# Designing a helical minibinder against a bacterial anti-sigma factor antagonist

The target is an anti-sigma factor antagonist from an unclassified bacterium. Its site is a mostly helical surface, where exposed hydrophobic side chains lie among polar and charged ones.

Target sequence: MEFKLEERSQGDVVVLDVRGNLDVQSAPTLKVRLDSLVNFGHQKIVLNLSDVGFIDSTGVGSLIYAQKIINPIKGGLRIIGITPRNLNVFSVMNLTDVFSIMKTEEAAVGSFHRDDSTVH

Starting binder, 70 residues in three helices: SEEEEELELIARFLGSEAGREFKRRNRERLRDVLENADDDDEIVEYLKEVMRALRVEMQRAARAAEEAEQ

A model of the two together, with the target as the first chain:
């Protein structure tokens, strides 16, 4: 399956649809896209993993990288659509509580609007 | 495929006592790595180490189950 990233906007939130496997070959592509989004000034990013087949340790590393480069005070990273099989990979690595995993795109996008008053 | 077989093994391992022990042993180190790593290379190397250790533990558990049935 060819690895693809599709970018959508929901107001000031970017939704990134990830398709294919997230592994050593594709993780650099995701990281480059995330770097570009952050450098352009995007602070509110949702990763849709519903079409991701397999995730290896390099793929998980790219998600932790995404978490680190996005300023959590101004926005953050949300994950939606993770399959039960891929959630097991996160669970065995103790990563399910590290990420903001949401049930729906609507919940993920909405979560950014509840946090906009955290700094004086 | 080999990827599908690995995912099935992970699911079974999570439901076992060995899986719970594996998670407990690695929780403190995960927290330390996430709090103290200087760059993402350290985090990726930790995750690779965890995945390698996981495969070893899953293979040990599978071998022990086969020997018990014989």
């Amino acid at each position: 399956m060819e690895f693809k990233l599709e970018e959508r906007s929901q107001g000031d939130v970017v939704v990134l649809d990830v398709r294919g496997n997230l592994d050593v070959q594709s993780a650099p592509t995701l990281k480059v896209r995330l770097d570009s989004l952050v450098n352009f000034g995007h602070q509110k990013i949702v990763l849709n993993l519903s079409d991701v087949g397999f995730i290896d340790s390099t793929g998980v590393g790219s998600l932790i990288y995404a978490q680190k480069i996005i300023n959590p005070i101004k926005g953050g990273l949300r994950i939606i659509g993770i399959t039960p099989r891929n959630l097991n990979v996160f669970s065995v690595m103790n990563l399910t509580d590290v990420f903001s995993i949401m049930k729906t795109e609507e919940a993920a996008v909405g979560s950014f609007h509840r946090d906009d008053s955290t700094v004086h | 495929s080999e990827e599908e077989e690995e995912l099935e093994l992970i699911a079974r391992f999570l439901g076992s006592e060995a899986g719970r022990e594996f998670k407990r042993r690695n929780r403190e180190r995960l927290r330390d790595v996430l709090e103290n790593a200087d760059d993402d290379d350290e985090i990726v190397e930790y995750l690779k180490e965890v995945m390698r250790a996981l495969r070893v533990e899953m293979q040990r558990a599978a071998r022990a189950a086969e020997e018990a049935e014989q």

At the start, binder helix 1 lies along target R85, N88 and V92. Helix 2 covers the target's S91 to V98 stretch, and helix 3 reaches from target K31, I64 and Y65 across to M93 and V92. All structures and binding outcomes here are computer predictions, not measurements. Each variant is made from the best design so far, called the parent, and compared with it.

## 1. E3Q + L30A + I43T

E3Q + L30A + I43T leaves predicted affinity about the same, so the parent stays. Binder Q3 still rests on target F54, and binder T43 on target I64. In helix 2, alanine gives up the leucine's packing against target N94 and L95 and only grazes the surface. That suggests a full leucine at binder position 30 is dispensable in this setting.

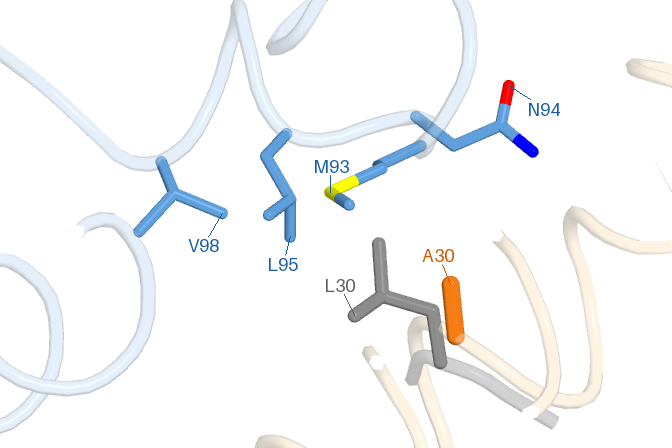
L30A beside target M93, N94, L95 and V98, with the old side chain gray, the new one orange and target residues blue. Each close-up shows one of several predicted models, with close polar atoms joined by dashes; the description keeps to bonds found in a majority of the models.

## 2. D39E + L54F

D39E + L54F draws level with the parent in the prediction and is not kept. Binder position 39 is in a loop and makes no lasting target contact with either acid. On helix 3, phenylalanine covers target V92 as leucine did. Binder V50 and M51 join it there while F22 and K23 let go, so the packing seems merely redistributed.

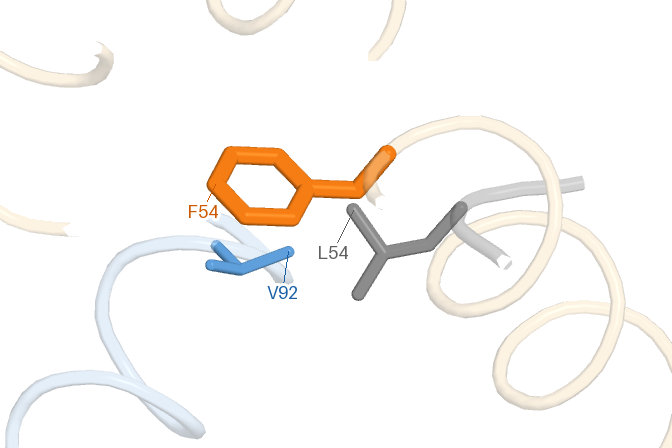
L54F next to target V92.

## 3. F22S + D39N + M51P

F22S + D39N + M51P comes out behind in the prediction. Serine removes the aromatic ring that helix 2 laid on target V92, and binder position 51 moves from target M93 to V92 on becoming proline. Binder N39 stays out of the interface. Lost hydrophobic cover and a strained helix 3 are both plausible causes, since proline cannot donate a helical backbone hydrogen bond.

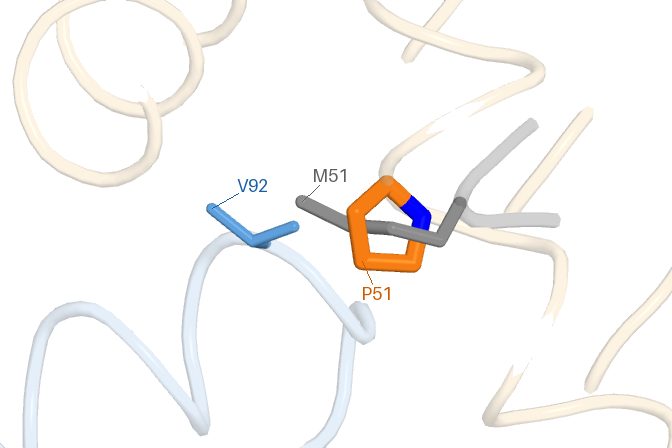
M51P near target V92, with the old binder laid onto the new pose.

## 4. L7F + K23E

With L7F + K23E, predicted affinity is far lower. The binder cannot be placed reliably, so only the old contacts offer clues. In the parent, binder L7 leans on target R85, while binder K23 hydrogen bonds to the side chain and backbone of target S91 and makes a backbone hydrogen bond with target N94. Glutamate cannot replace lysine's side chain as a donor, a likely problem, though the bulkier F7 may contribute.

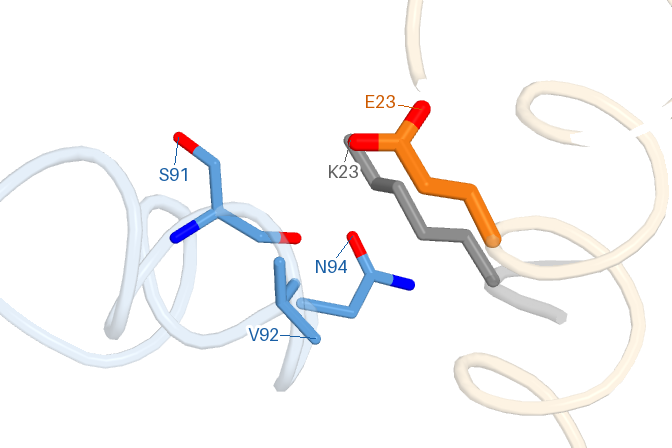
K23E with target S91, V92 and N94.

## 5. R12S + R27K + L30V

R12S + R27K + L30V comes out ahead in the prediction and becomes the parent. On helix 2, K27 settles against target N94, which arginine only brushed. Binder V30 keeps the contact with target L95 but gives up N94, and position 12 has no stable contact before or after. Lysine may fit this target loop better, but the three replacements cannot be separated.

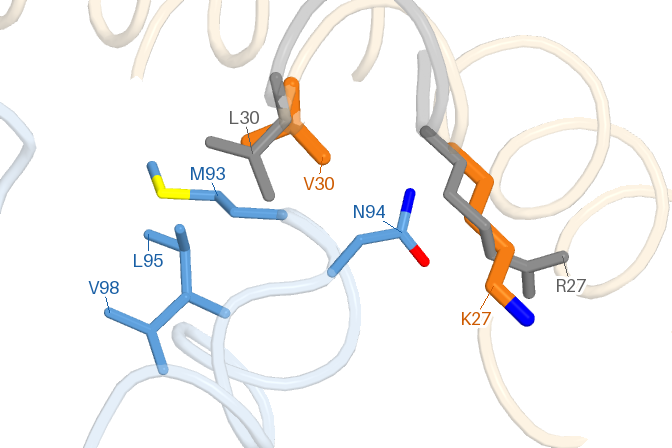
L30V and R27K beside target M93, N94, L95 and V98.

## 6. E3R + A11L + L14F

Predicted affinity is much lower for E3R + A11L + L14F, all on helix 1. Binder R3 stays on target F54. The new L11 reaches target N88, but binder I10 and F14 both lose that residue, with F14 retaining target V92. The added bulk may keep the helix from seating as it did.

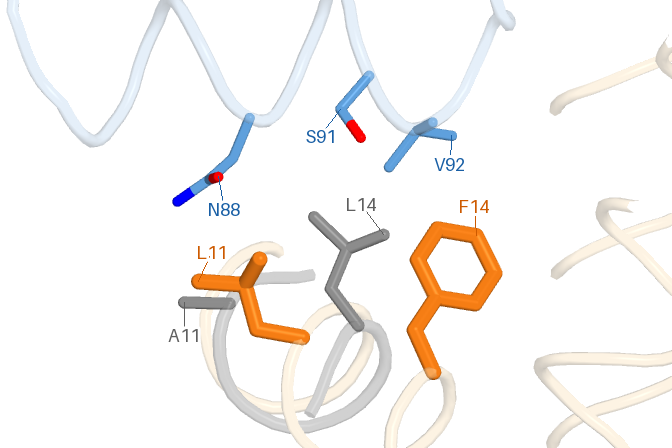
L14F and A11L facing target N88, S91 and V92.

## 7. L14Y + V44F + K48P

L14Y + V44F + K48P falls far behind in the prediction, and no dependable binding arrangement emerges. Binder L14 had rested on target N88 and V92, while V44 skimmed target T58 and G61, and binder K48 skimmed target S57 and T58. The aromatic rings could crowd the interface and proline could distort helix 3, but the cause remains open.

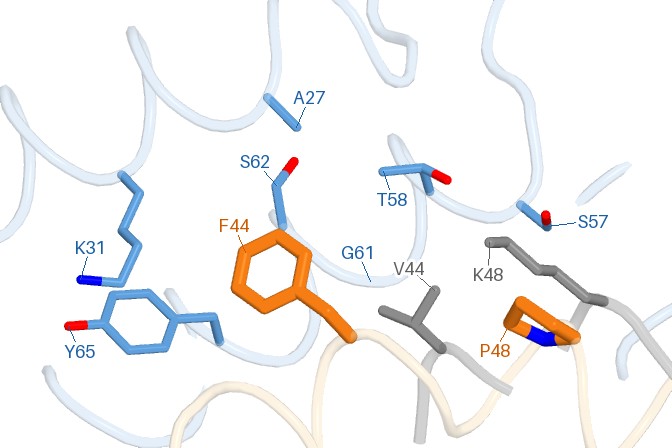
V44F and K48P with target residues including S57, T58, G61 and Y65.

## 8. K48R + Q59G

K48R + Q59G makes no appreciable difference to predicted affinity, and the parent stands. Arginine preserves the positive charge at binder position 48 and a glancing contact with target S57. Farther along helix 3, position 59 has no lasting target contact as glutamine or glycine, which fits the neutral result.

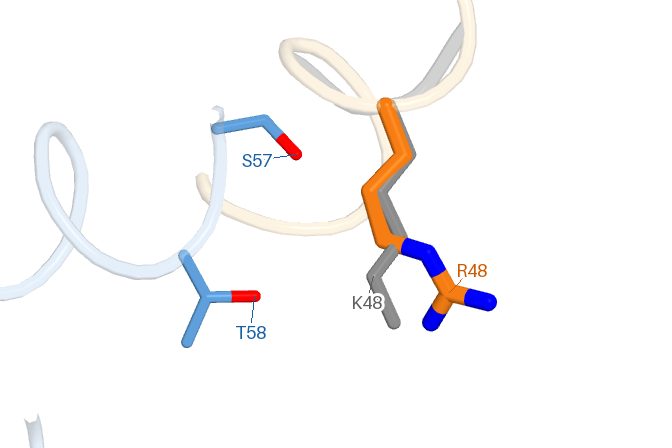
K48R near target S57 and T58.

## 9. A11D + L34I + I43Q

The prediction puts A11D + L34I + I43Q far behind the parent. Binder D11 gains a hydrogen bond to target N88, and binder I34 meets target I64 and L95 and makes a backbone hydrogen bond with K68. However, binder Q43 hardly reaches target I64, where isoleucine packed, and binder L47 loses target S57. New hydrogen bonds may not repay lost packing, since polar groups must shed water to form them.

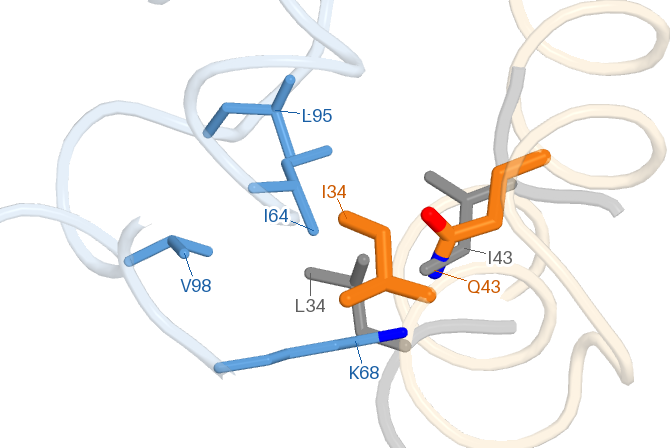
L34I and I43Q with target I64, K68, L95 and V98.

## 10. F22L + D40N + I43L

F22L + D40N + I43L has far lower predicted affinity, with no trustworthy placement of the binder. In the parent, D40 on helix 3 forms a salt bridge with target K31 and lies against Y65. Asparagine has a similar shape but no charge. The leucines also reshape the side chains that met target V92 and I64, so electrostatics, fit or both could be responsible.

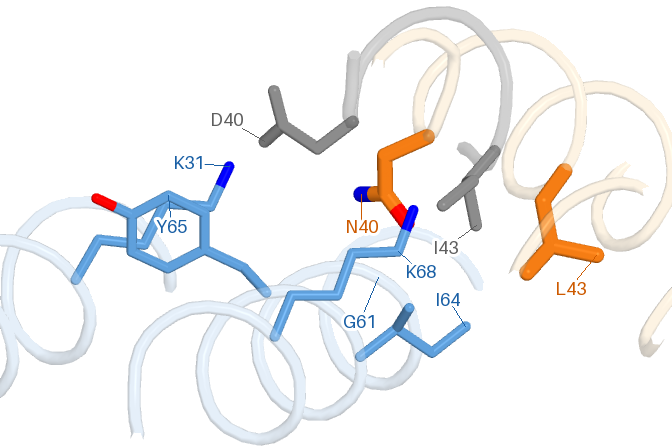
D40N and I43L beside target K31, G61, I64, Y65 and K68.

## 11. E4L + I43T + L54Y

E4L + I43T + L54Y ends up far behind in the prediction. Binder L4 picks up target F54, and binder Y54 adds a hydrogen bond to the backbone of target V92. Meanwhile, helix 1 loses packing on target R85 and N88, and binder E3 approaches the like-charged target D56. I43T keeps its contact with target I64 and was tolerated in variant 1, so suspicion falls more on the other two replacements.

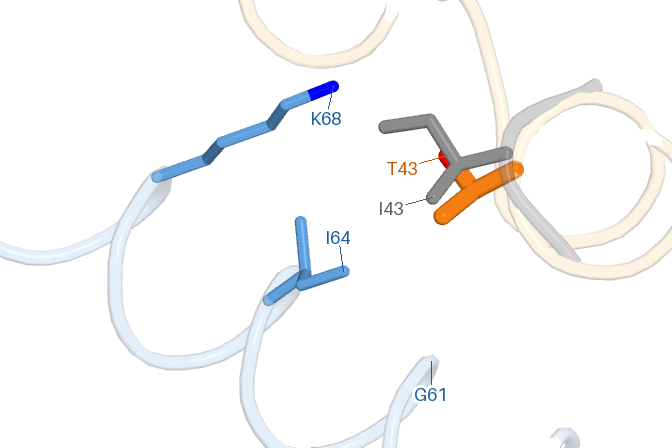
I43T with target G61, I64 and K68.

## 12. L7A + L14A + V30L

Predicted affinity is higher with L7A + L14A + V30L, which becomes the parent. Binder A7 and A14 keep target R85 and N88 while releasing F54 and V92. Binder I10 shifts from target V92 onto R85 and V89, and binder E6 gains a salt bridge with target R85. Smaller side chains may let helix 1 settle more comfortably. The restored L30 also regains target N94, so the alanines cannot take sole credit.

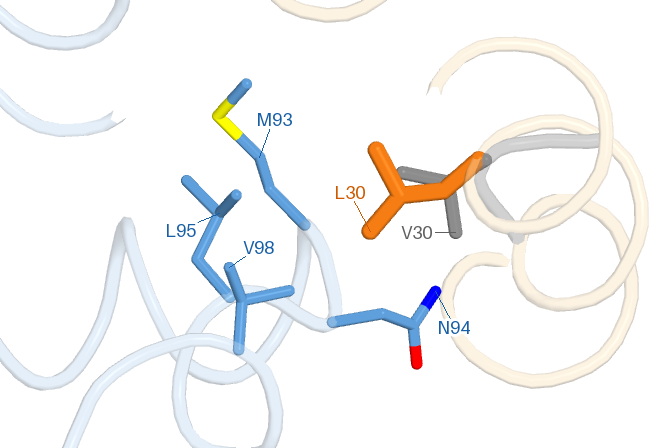
V30L beside target M93, N94, L95 and V98.

## 13. F22I + D40Q

F22I + D40Q sends predicted affinity far lower, leaving the binder's position uncertain. In this parent, binder D40 pairs with target K68 and binder F22 covers target V92. As in variant 10, the charge and the aromatic ring disappear together. At least one of them appears important, but this pair cannot tell us which.

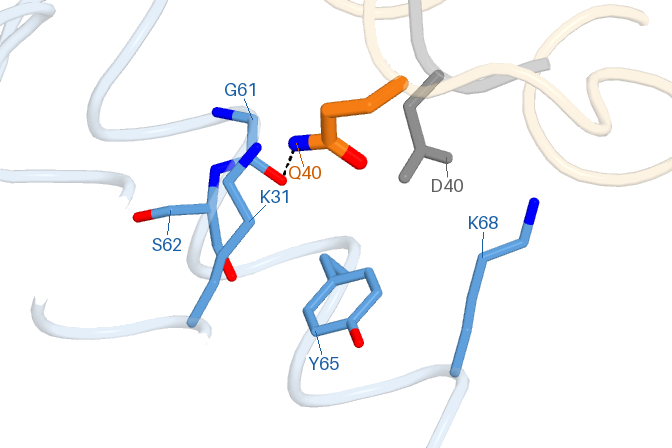
D40Q among target K31, G61, S62, Y65 and K68.

## 14. D40Y + K48E + M51P

D40Y + K48E + M51P comes out far behind in the prediction. Binder Y40 spreads over target K31, G61, S62 and Y65, but the salt bridge to K68 is gone. Binder E48 only brushes target S57, and binder P51 keeps target M93 while losing D56 and S57. Tyrosine's broad contact apparently cannot offset some combination of altered charges and a proline within helix 3.

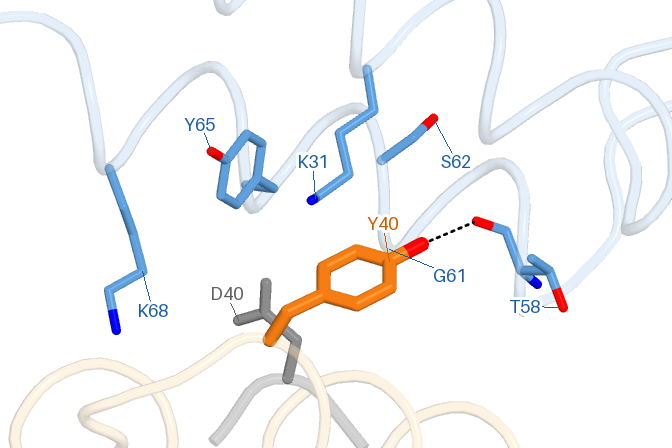
D40Y among target K31, T58, G61, S62, Y65 and K68.

## 15. L34A + L47Y + K48E

For L34A + L47Y + K48E, predicted affinity is lower. Binder Y47 reaches more of the surface than leucine did and hydrogen bonds to target R85 and the backbone of target I55. Yet binder A34 loses target I64 and V98, and binder E48 leaves target S57. The binder shifts, and helix 2 gives up packing on target N94. Accommodating tyrosine or removing the L34 anchor could each explain this.

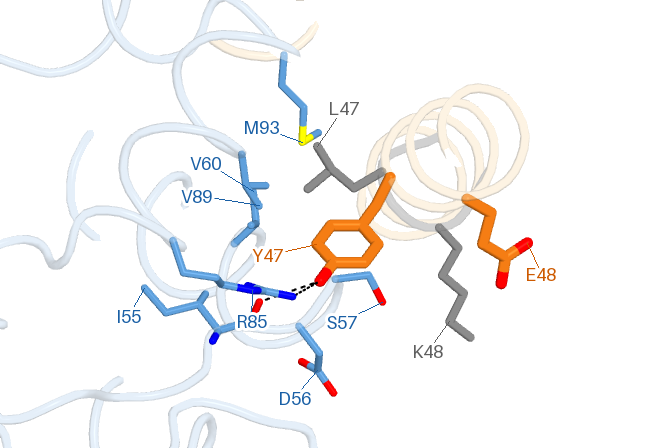
L47Y and K48E with target I55, D56, S57, V60, R85, V89 and M93.

## 16. A11S + V44T + V50F

A11S + V44T + V50F lands far behind in the prediction. Each new side chain gains something: S11 hydrogen bonds to target N88, T44 meets target T58, and F50 adds target V92 to its contact with M93. Elsewhere, binder E6 loses its salt bridge and binder I10 loses target R85 and N88. The local gains may come at the expense of how helix 1 sits.

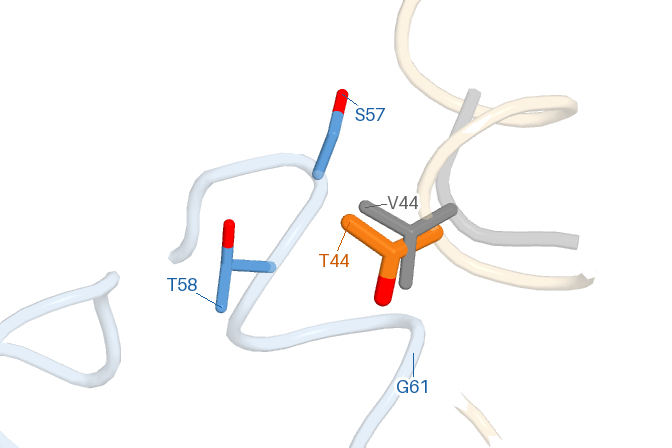
V44T near target S57, T58 and G61.

## 17. E6A + N26G

E6A + N26G moves ahead in the prediction and is carried forward as the parent. Alanine removes helix 1's salt bridge to target R85, and binder G26 on helix 2 only grazes target N94, as asparagine did. Binder K23 gains a hydrogen bond to the backbone of target S91, while some packing on target N94 and L95 is lost. Helix 2 may adjust slightly, but the contacts do not clearly explain the gain.

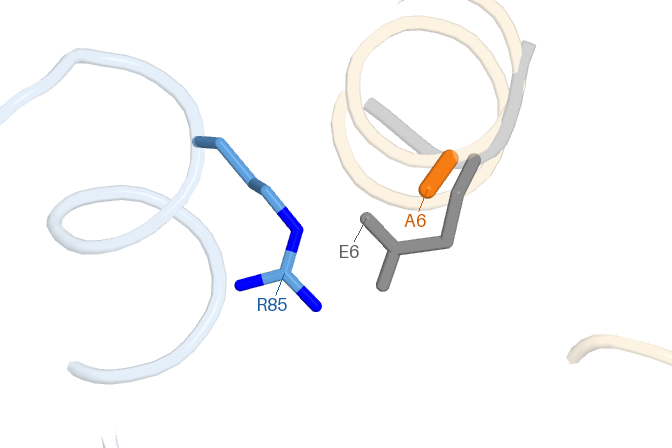
E6A next to target R85.

## 18. K48R + R52D

Predicted affinity is essentially unchanged by K48R + R52D, so the parent is retained. Binder position 48 skims target S57 with either basic side chain, and position 52 makes no stable target contact with either charge. Small contact gains and losses elsewhere, mostly on helix 1, seem to balance.

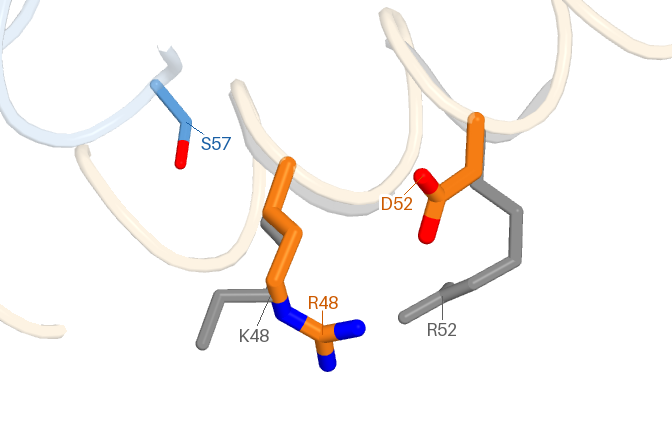
K48R and R52D with target S57.

## The final design and what the target wants

The best design is variant 17, far ahead of the start in the prediction and with a confidently modelled interface. It carries E6A + L7A + R12S + L14A + N26G + R27K, position 30 having returned to leucine.

Final sequence: SEEEEAAELIASFAGSEAGREFKRRGKERLRDVLENADDDDEIVEYLKEVMRALRVEMQRAARAAEEAEQ

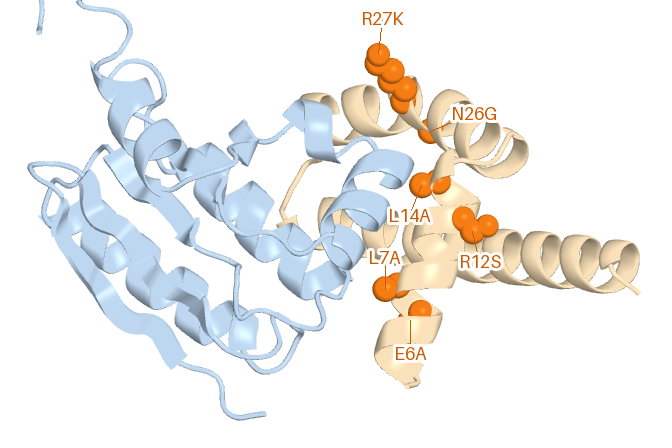
The whole final complex, with the target pale blue, the binder pale orange and side chains that differ from the start as orange spheres.

The predictions favor a hydrophobic face across binder helices 2 and 3. F22 and L54 cover target V92, V50 and M51 meet target M93, L34 and I43 meet target I64, and L47 rests on target S57 and V60. Around that face, they favor lysine at binder position 23 to donate hydrogen bonds to target S91, and aspartate at 40 to pair with a target lysine. Binder K27 and L30 lie against target N94, although position 30 also accepts smaller side chains. On helix 1, the favored pattern is alanine at 7, 11 and 14 around I10, which packs against target R85, N88 and V89.

Because replacements always come in groups, these preferences are inferences. With that caveat, the predictions argue against proline in helix 3, aromatic bulk at binder positions 7 and 14, glutamate at 48, and giving up F22, K23 or D40. They tolerate arginine at 48 and the changes tried at 52 and 59. Above all, they favor keeping all three helices seated over adding a local contact that costs packing elsewhere.